Antibody Fv mutations against a RelE/StbE-family toxin from Azospirillum

The target is a type II toxin-antitoxin system mRNA interferase toxin of the RelE/StbE family, from Azospirillum; the sequence used may be one domain of it.

Target sequence: MAPPFGPVVARFEPVDEFQRLYRHYKDDHPGIVEPFHTFVRCKIQRPPADLPRSMRDHHLTGDLTGFRECHLAADILLIYTDKNNVVRPLLICQHDDLYGPRGKAMKKRIREFSER

Starting antibody Fv, VH (H:) and VL (L:), each chain numbered sequentially from its first residue: VH: EVQLQQSGAELARPGASVKLSCKASGYSFILYFIQWVKQRPGQGLEWIGAIVPVLDKARYIQNFKGKATLTADKSSSTAYMQLSSLASEDSAVYYCARSSLFYRKNYLDYWGQGTSVTVSS VL: DIVMTQSPASLSMAIGEKVTIRCITSTDLKYPLNWYQQKPGEPPKLLISERGEHAPGVPSRFSSSGYGTDFVFTIENMLSEDVADYYCLQRENEYWTFGGGTKLEIK

This is the structural model for those sequences.
Amino acid sequence: MAPPFGPVVARFEPVDEFQRLYRHYKDDHPGIVEPFHTFVRCKIQRPPADLPRSMRDHHLTGDLTGFRECHLAADILLIYTDKNNVVRPLLICQHDDLYGPRGKAMKKRIREFSER
Amino acid sequence: EVQLQQSGAELARPGASVKLSCKASGYSFILYFIQWVKQRPGQGLEWIGAIVPVLDKARYIQNFKGKATLTADKSSSTAYMQLSSLASEDSAVYYCARSSLFYRKNYLDYWGQGTSVTVSS
Amino acid sequence: DIVMTQSPASLSMAIGEKVTIRCITSTDLKYPLNWYQQKPGEPPKLLISERGEHAPGVPSRFSSSGYGTDFVFTIENMLSEDVADYYCLQRENEYWTFGGGTKLEIK
């Protein structure tokens, strides 16, 4: 039997360092605030809503199978998991951090955060 | 620092309505519920309900359906509770408190100072 | 609604004694209770979460235990600063309920 529920929302479980990371990014990039609010709203409501197409939400593949990515800005990514009715924001990074020369290190960091 | 600043004391007549406010600061307002609690003089704590500001959705315990209406304004980080059809049993201190949307931290960690409502004929 | 029966309603203890407060619930809970303290003229404050974690600044002499329907809050070595009202809270479902409260006084 599933519990009737505590809050009226889906389980929302950011990793421990996510709030500090978000605060850092929003100070430098205030334009991510409204997309992040949209992310939270769409993911926690019941039933969940799809993110707007502009956020380019999708599954990651290869070494990052099981993770999802959406865009808080053209070059700013939110990496998260959404499994078993649990939404877990993991980190925010720049596009080049993941898809540029440092991408191997970022993939390792994503996997490490997911184990926390 | 986290603060929940509640509006000042209310004196009202039976049958009237009052609207109490709870202004949040020092944290990300949309990542938290705002919960409301009633305490009559010399009595215990009574949970009224909660609002999820990011969804603009509220839940109420049965005794307060039709009595209390919870709203929130994300742009001003302020939650509101309107009490309608006031009667003497509505005279109490009313608290707002926050709880995290983070499932493991969904408890009342910060409280406002309370707003006293007195209903007198 | 989940009914919370908190006992005793009032309790007088001497300094250094062990305080025990109980909450009995009308149905089995998956999650333990939260415990709150309220001093006169102040809002309540969280003492212990349902995961057994102390809120910041809460001394280790405060503890909680229990599962199912029977939950206990304990103060080892009562101090004068512990004079307050105490409440349990369940958050098992979308409709939270407090226990009736326990007024703790110095004997």

Every structure and every binding result described here is computed by a model; none has been measured.

Trial 1. The mutation is H:L31S, in CDR-H1. In the parent sequence, here the starting design, H:L31 lays its aliphatic side chain against V40 of the target. The mutant is a far poorer predicted binder, so the parent sequence stays as it is. H:S31 keeps no lasting contact with the target, and the modelled pose shifts. The likely reason is size and polarity: serine is too short and too polar to replace leucine against a valine.

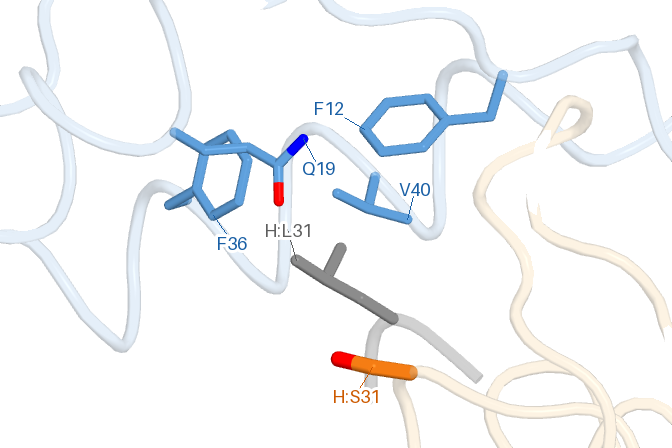
Close-up of H:L31S, with the old side chain in gray, the new one in orange and target residues F12, Q19, F36 and V40 in blue. Throughout, dashed lines are the polar contacts of just the one model drawn; the discussion ignores those that don't recur across predictions.

Trial 2. The mutation is L:K30F, in CDR-L1 of the light chain. L:K30 sits at the margin of the interface, with only a slight contact to the target's M1. The modelled interface deteriorates with phenylalanine, and the parent sequence is kept. L:F30 has no steady target contact, so even the slight touch on M1 is gone. A plausible reading is that a large hydrophobic ring gains nothing at a position where it finds no partner.

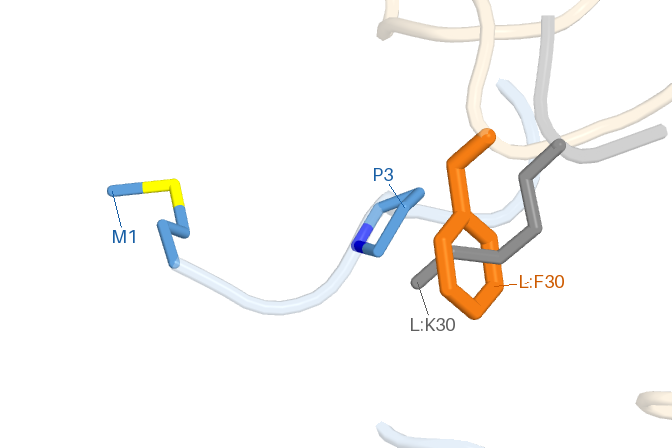
Close-up of L:K30F, with target residues M1 and P3.

Trial 3. Three mutations come together: H:N106S in CDR-H3, and L:N93T and L:E94S in CDR-L3. In the parent sequence H:N106 has no steady target contact, L:N93 grazes P4, and L:E94 rests against F5. The triple mutant is a poorer predicted binder, and the parent sequence does not change. Yet the new contacts look respectable: H:S106 lightly touches P4, L:T93 lightly touches A2 and P3, and L:S94 stays against F5 while its side chain hydrogen-bonds to the backbone of F5 and G6. These contacts do not explain the decline, and the trial cannot say which mutation is responsible.

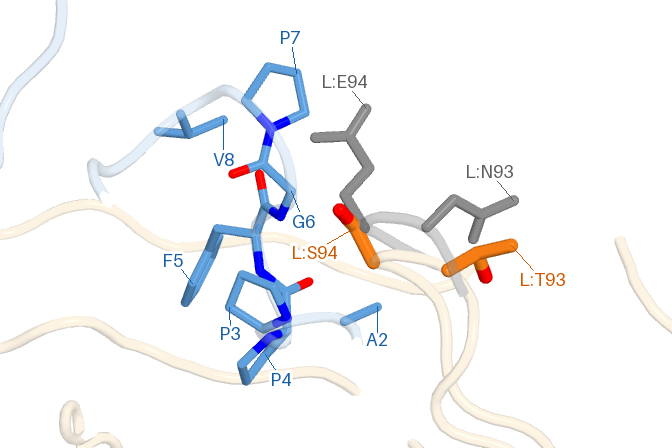
Close-up of L:N93T and L:E94S, with target residues A2, P3, P4, F5, G6, P7 and V8.

Trial 4. Three neighbours in CDR-H3 change at once: H:L101R, H:F102L and H:Y103M. In the parent sequence H:L101 lies against I44, and H:F102 covers F12, P14 and Q19. H:Y103 contacts R11 and E13, and its backbone hydrogen-bonds with the backbone of F12. The outcome is a far poorer predicted binder, and the parent sequence stands. H:R101 loses its steady contact altogether. H:L102 now meets I44 and takes over the backbone pairing with F12, while H:M103 moves to P14. The pose shifts as well, with H:I30 reaching F36, H:L31 reaching F12, H:K74 reaching H37, and H:L55 losing Q45. One likely contributor is that charged arginine is a poor substitute for leucine beside I44, but the three mutations cannot be separated.

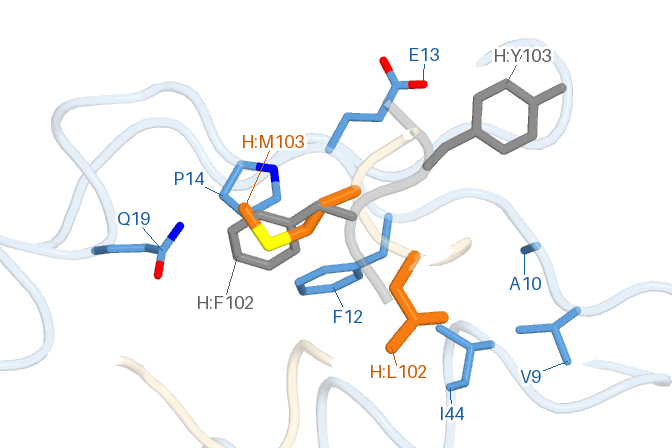
Close-up of H:F102L and H:Y103M, with target residues V9, A10, F12, E13, P14, Q19 and I44.

Trial 5. The mutation is L:E92Y, in CDR-L3. L:E92 makes no steady contact with the target. The mutant is a better predicted binder and becomes the new parent sequence. L:Y92 does not make a steady contact either, so any benefit must be indirect. In the shifted pose H:F102 also reaches F18, H:Y103 gains a hydrogen bond to R11, and H:R104 comes against E13, an arrangement of opposite charges. In exchange, H:L31 lets go of V40 and H:L101 lets go of I44. The contacts show what rearranges, but not why tyrosine at this position should cause it.

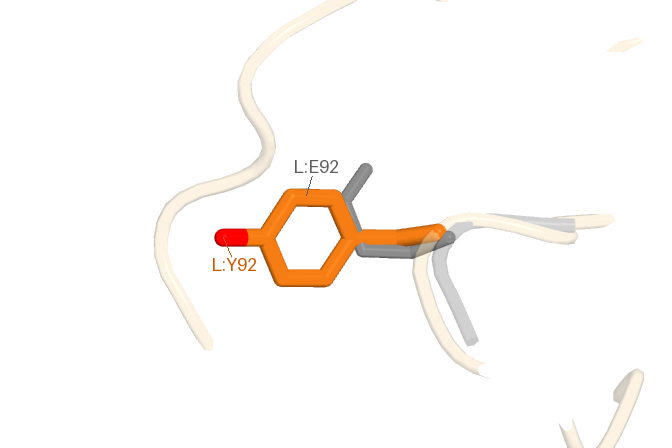
Close-up of L:E92Y, with the old binder laid onto the new pose and no target residue near enough to be drawn.

Trial 6. The mutation is H:F33I, in CDR-H1, made on the parent sequence that now carries L:Y92. H:F33 has no steady target contact in this pose. With isoleucine the modelled interface deteriorates, and the parent sequence is retained. H:I33 touches nothing steadily, but the pose around it moves. H:I30 gains F36 and V40, and H:L31 gains F12, while H:F102 loses F18 and H:R104 loses both its contact with E13 and its salt bridge with D16. The lost charge pairing may outweigh the added hydrophobic contacts, though how residue 33 triggers the change is not evident.

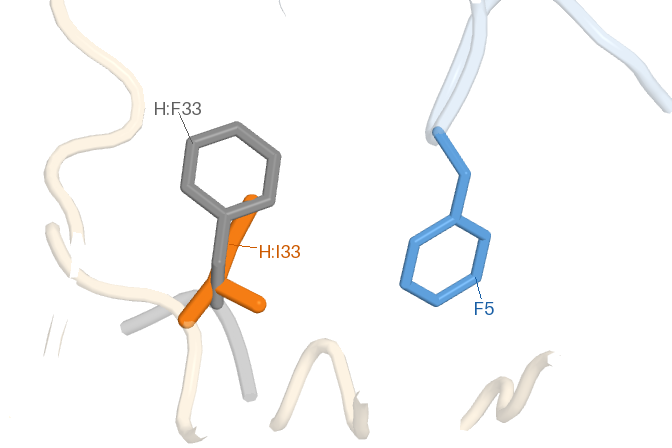
Close-up of H:F33I, with target residue F5.

Trial 7. Three heavy-chain mutations are made together: H:I30L in CDR-H1, H:V54I in CDR-H2 and H:F102D in CDR-H3. In the parent sequence H:I30 lies on H37, H:V54 on R41, and H:F102 spreads over F12, P14, F18 and Q19. The triple mutant is a better predicted binder, and it becomes the new parent sequence. H:L30 keeps H37, and H:I54 now covers H37, V40 and R41. H:D102 retains only P14, but H:L101 regains I44. Several polar links disappear: the hydrogen bond from H:Y103 to R11, that from the H:R104 side chain to the backbone of R116, and the salt bridge between L:R51 and D16. Isoleucine's extra bulk over valine probably helps the wider contact at position 54, but the gain belongs to the set and cannot be divided.

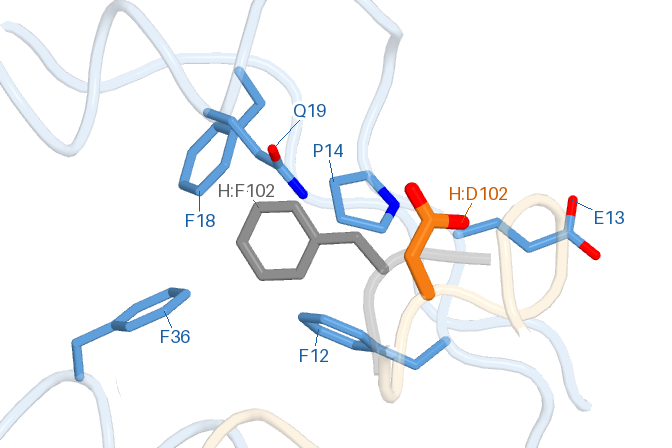
Close-up of H:F102D, with target residues F12, E13, P14, F18, Q19 and F36.

Trial 8. The mutations are H:F33Y in CDR-H1, H:S99P in CDR-H3 and L:Y95D in CDR-L3. In the current parent sequence H:F33 rests on F5 of the target, while H:S99 and L:Y95 have no steady contact. The combination is a far poorer predicted binder, and the parent sequence remains. The model does not settle on a trustworthy placement for this variant, so there are no new contacts to read. The cause stays open: proline can restrict a loop's backbone, and aspartate brings a new negative charge, but nothing here isolates either one.

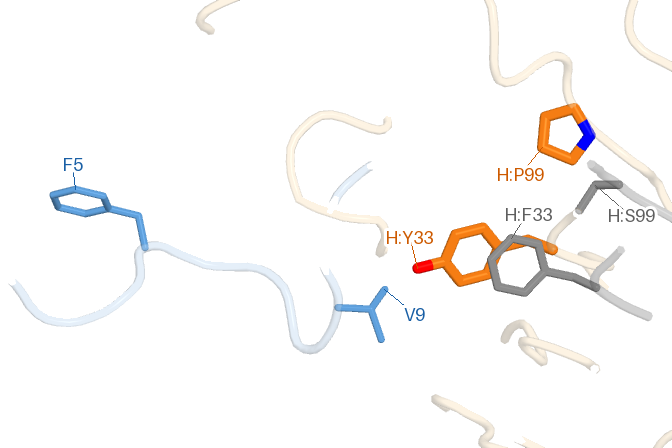
Close-up of H:F33Y and H:S99P, with target residues F5 and V9.

Trial 9. The mutations are H:R59K in CDR-H2, and H:Y103F and H:N106S in CDR-H3. H:R59 lightly touches P7 and V8, and H:N106 lightly touches F5. H:Y103 contacts R11 and E13 and pairs backbone to backbone with F12. The predicted binding is essentially unchanged, and the parent sequence is not replaced. H:K59 settles against F5, H:S106 loses its slight contact, and H:F103 reproduces every contact of the tyrosine. This suggests that the aromatic ring matters more than the hydroxyl at position 103, since phenylalanine differs from tyrosine only by lacking it.

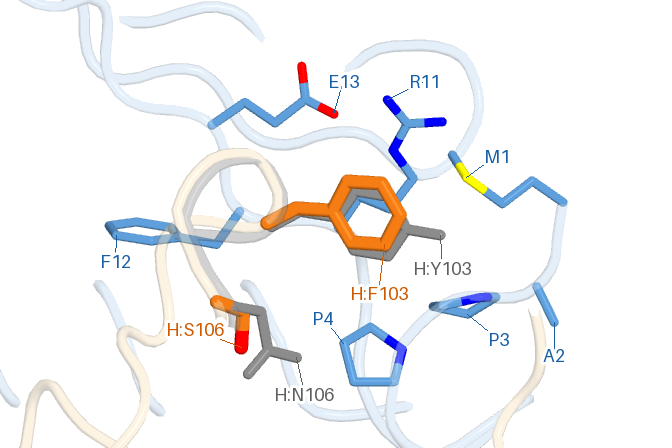
Close-up of H:Y103F and H:N106S, with target residues M1, A2, P3, P4, R11, F12 and E13.

Trial 10. The mutation is L:Y95H, in CDR-L3. L:Y95 has no steady contact with the target. Histidine leaves the variant level with the parent sequence as a predicted binder, and the parent sequence is carried on. L:H95 makes no steady contact either, which fits the flat result: exchanging one ring for another changes little where neither meets the target.

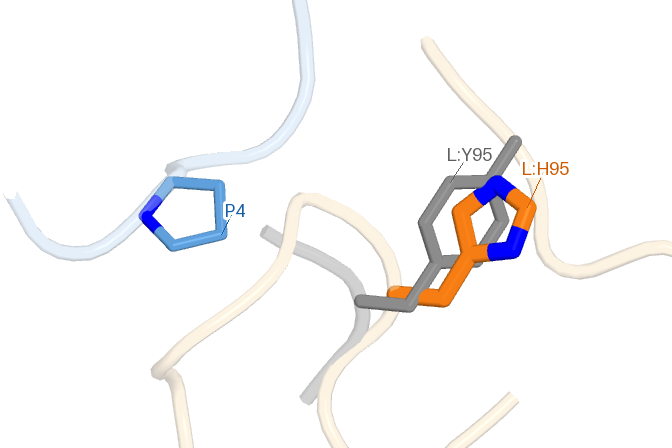
Close-up of L:Y95H, with target residue P4.

Trial 11. The mutations are H:I54L in CDR-H2, and H:S100A and H:Y103F in CDR-H3. H:I54 covers H37, V40 and R41, H:S100 has no steady contact, and H:Y103 holds R11, E13 and the backbone of F12. The modelled interface neither improves nor deteriorates noticeably, and the parent sequence stays. H:L54 keeps V40 and R41 but gives up H37, H:A100 still touches nothing steadily, and H:F103 again keeps all the tyrosine's contacts. Elsewhere H:F33 loses F5 and H:L101 loses I44, with no clear penalty. Leucine and isoleucine are the same size and both aliphatic, which probably explains the tolerance at position 54.

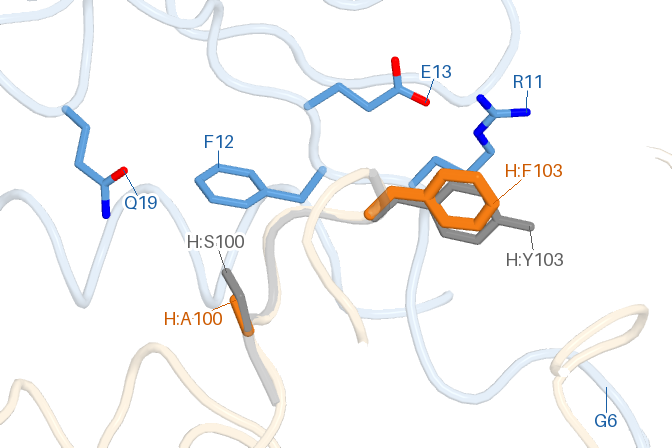
Close-up of H:S100A and H:Y103F, with target residues G6, R11, F12, E13 and Q19.

Trial 12. The mutations are H:L30A and H:L31G in CDR-H1, and H:D102P in CDR-H3. H:L30 lies on H37, H:L31 is buried among F36, H37 and V40, and H:D102 sits against P14. The result is a far poorer predicted binder, and the parent sequence is unchanged. No reliable pose emerges, so the new contacts cannot be described. Removing most of the hydrophobic bulk at positions 30 and 31 is a likely contributor, but the proline changes at the same time.

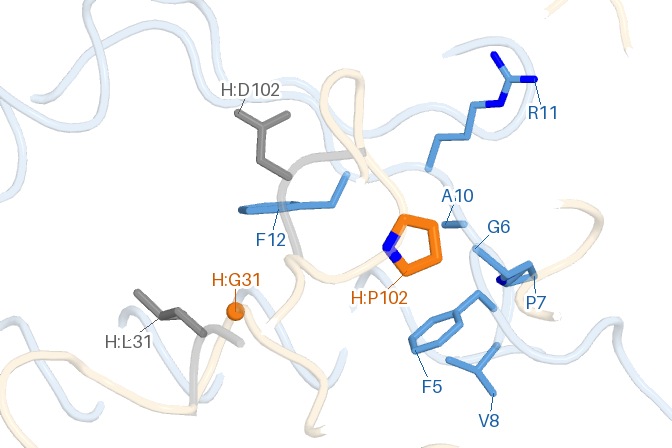
Close-up of H:L31G and H:D102P, with the variant laid onto the earlier design's pose and target residues F5, G6, P7, V8, A10, R11 and F12.

Trial 13. The mutations are H:L101T and H:D102W in CDR-H3, and L:E94M in CDR-L3. In the parent sequence H:L101 meets I44, H:D102 meets P14, and L:E94 lies along F5 and P7. The variant is a poorer predicted binder, and the parent sequence holds. H:W102 gains a broad contact with F12, P14 and F18, but H:T101 only brushes F12 and L:M94 only brushes V9. The pose shifts, and H:F33 loses F5. The tryptophan's new surface apparently does not make up for contacts lost elsewhere, although no single mutation can be blamed.

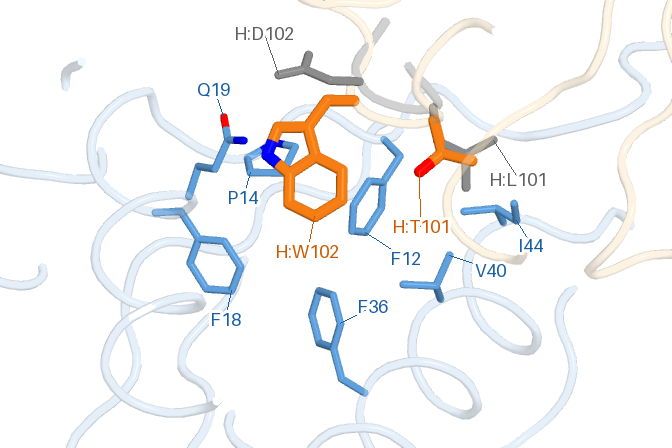
Close-up of H:L101T and H:D102W, with target residues F12, P14, F18, Q19, F36, V40 and I44.

Trial 14. The mutation is L:E94V, in CDR-L3. L:E94 lies along F5 and P7 of the target. Valine gives a predicted binder on a par with the parent sequence, which is kept. L:V94 makes only slight contacts with P4, F5 and G6. Because this mutation stands alone, it suggests that glutamate's charge is not essential here, and that a small hydrophobic side chain is tolerated beside these mostly nonpolar residues.

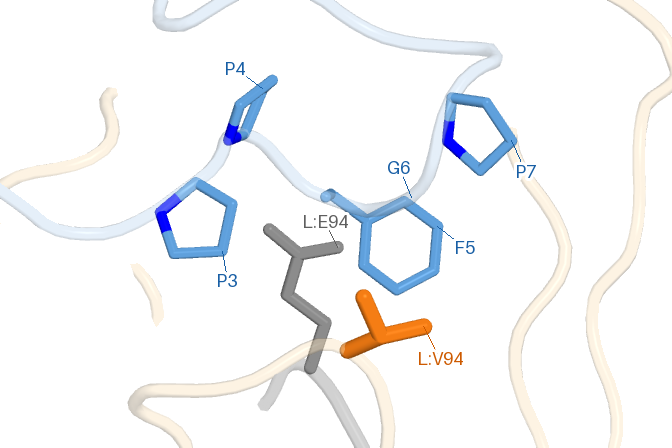
Close-up of L:E94V, with target residues P3, P4, F5, G6 and P7.

Trial 15. The mutation is H:D102E, in CDR-H3. H:D102 rests against P14. The modelled interface comes out about as good as before, and the parent sequence is still the one carried forward. H:E102 keeps P14 and adds a hydrogen bond to Q19. Glutamate has the same charge and one more carbon, which probably lets it extend to Q19, yet the added bond brings no clear predicted gain.

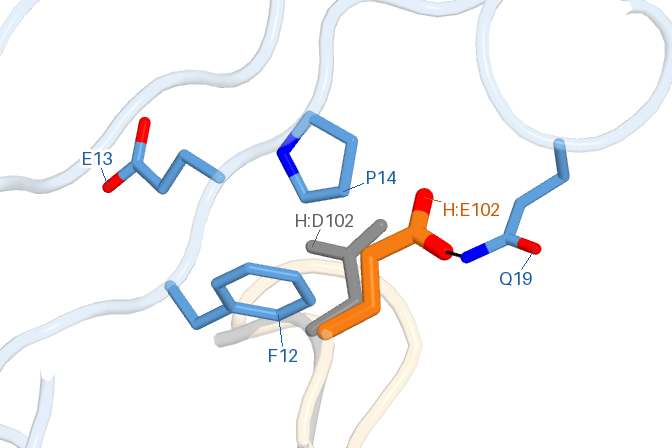
Close-up of H:D102E, with target residues F12, E13, P14 and Q19.

Trial 16. The mutations are H:L30S in CDR-H1, H:R104D in CDR-H3 and L:K30Q in CDR-L1. H:L30 lies on H37, H:R104 sits against the oppositely charged E13, and L:K30 has no steady contact. The triple mutant is a poorer predicted binder, and the parent sequence stays. H:S30 and L:Q30 have no steady contact, H:F33 loses F5, and H:D104 places a negative charge close to E13. Repulsion between like charges is a likely part of the decline, alongside the lost leucine contact, but the trial does not weigh them separately.

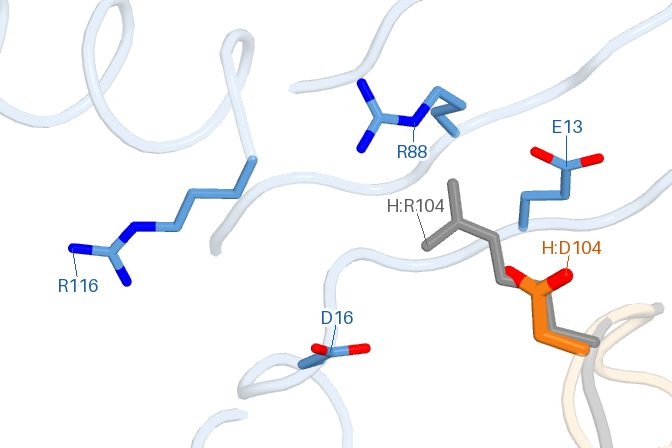
Close-up of H:R104D, with target residues E13, D16, R88 and R116.

The overall best is the parent sequence set in trial 7. It differs from the starting design by L:E92Y, H:I30L, H:V54I and H:F102D, and it is a far better predicted binder, with a confidently modelled interface.

Final design, VH and VL: VH: EVQLQQSGAELARPGASVKLSCKASGYSFLLYFIQWVKQRPGQGLEWIGAIVPILDKARYIQNFKGKATLTADKSSSTAYMQLSSLASEDSAVYYCARSSLDYRKNYLDYWGQGTSVTVSS VL: DIVMTQSPASLSMAIGEKVTIRCITSTDLKYPLNWYQQKPGEPPKLLISERGEHAPGVPSRFSSSGYGTDFVFTIENMLSEDVADYYCLQRYNEYWTFGGGTKLEIK

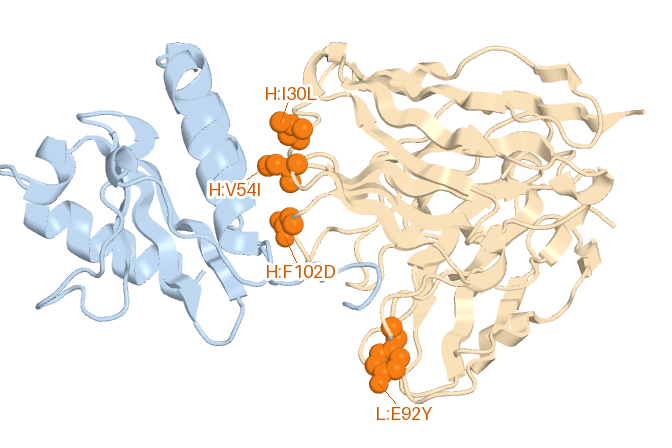
The whole final complex, with the target in pale blue, the binder in pale orange and the side chains that differ from the start as orange spheres.

What this target wants from a binder, as far as the predictions go, is first a hydrophobic patch from CDR-H1 and CDR-H2 over F36, H37, V40, R41 and I44. Leucine at H:31 has the clearest support, since serine alone is strongly disfavored. At H:30 the predictions favor leucine or isoleucine; alanine and serine appear only in losing combinations. Valine, isoleucine and leucine all serve at H:54, with isoleucine in the best design. H:L55, on R41, I44 and Q45, is never varied. H:F33 is best left alone: isoleucine by itself is unfavorable, and tyrosine appears only in a losing set.

In CDR-H3, position 103 favors an aromatic ring, tyrosine or phenylalanine, beside R11 and E13, with the backbone pairing to F12 preserved. Arginine at H:104 suits acidic E13, and an acidic replacement there is best avoided. Position 102 accepts aspartate or glutamate near P14, and broader contact from tryptophan is no guarantee of improvement. Leucine at H:101 is a sensible default against I44, though its contact comes and goes without a consistent penalty.

The light chain plays a smaller part around F5 and P7. L:94 tolerates glutamate or valine, L:95 tolerates tyrosine or histidine, and L:W96, which lies on F5 in the final model, is untested. Tyrosine is favored over glutamate at L:92 for reasons the contacts do not reveal, and phenylalanine at L:30 is disfavored. Above all, the predictions advise against polar or very small side chains in the H:30 and H:31 patch, and against judging a mutation by its new contacts alone.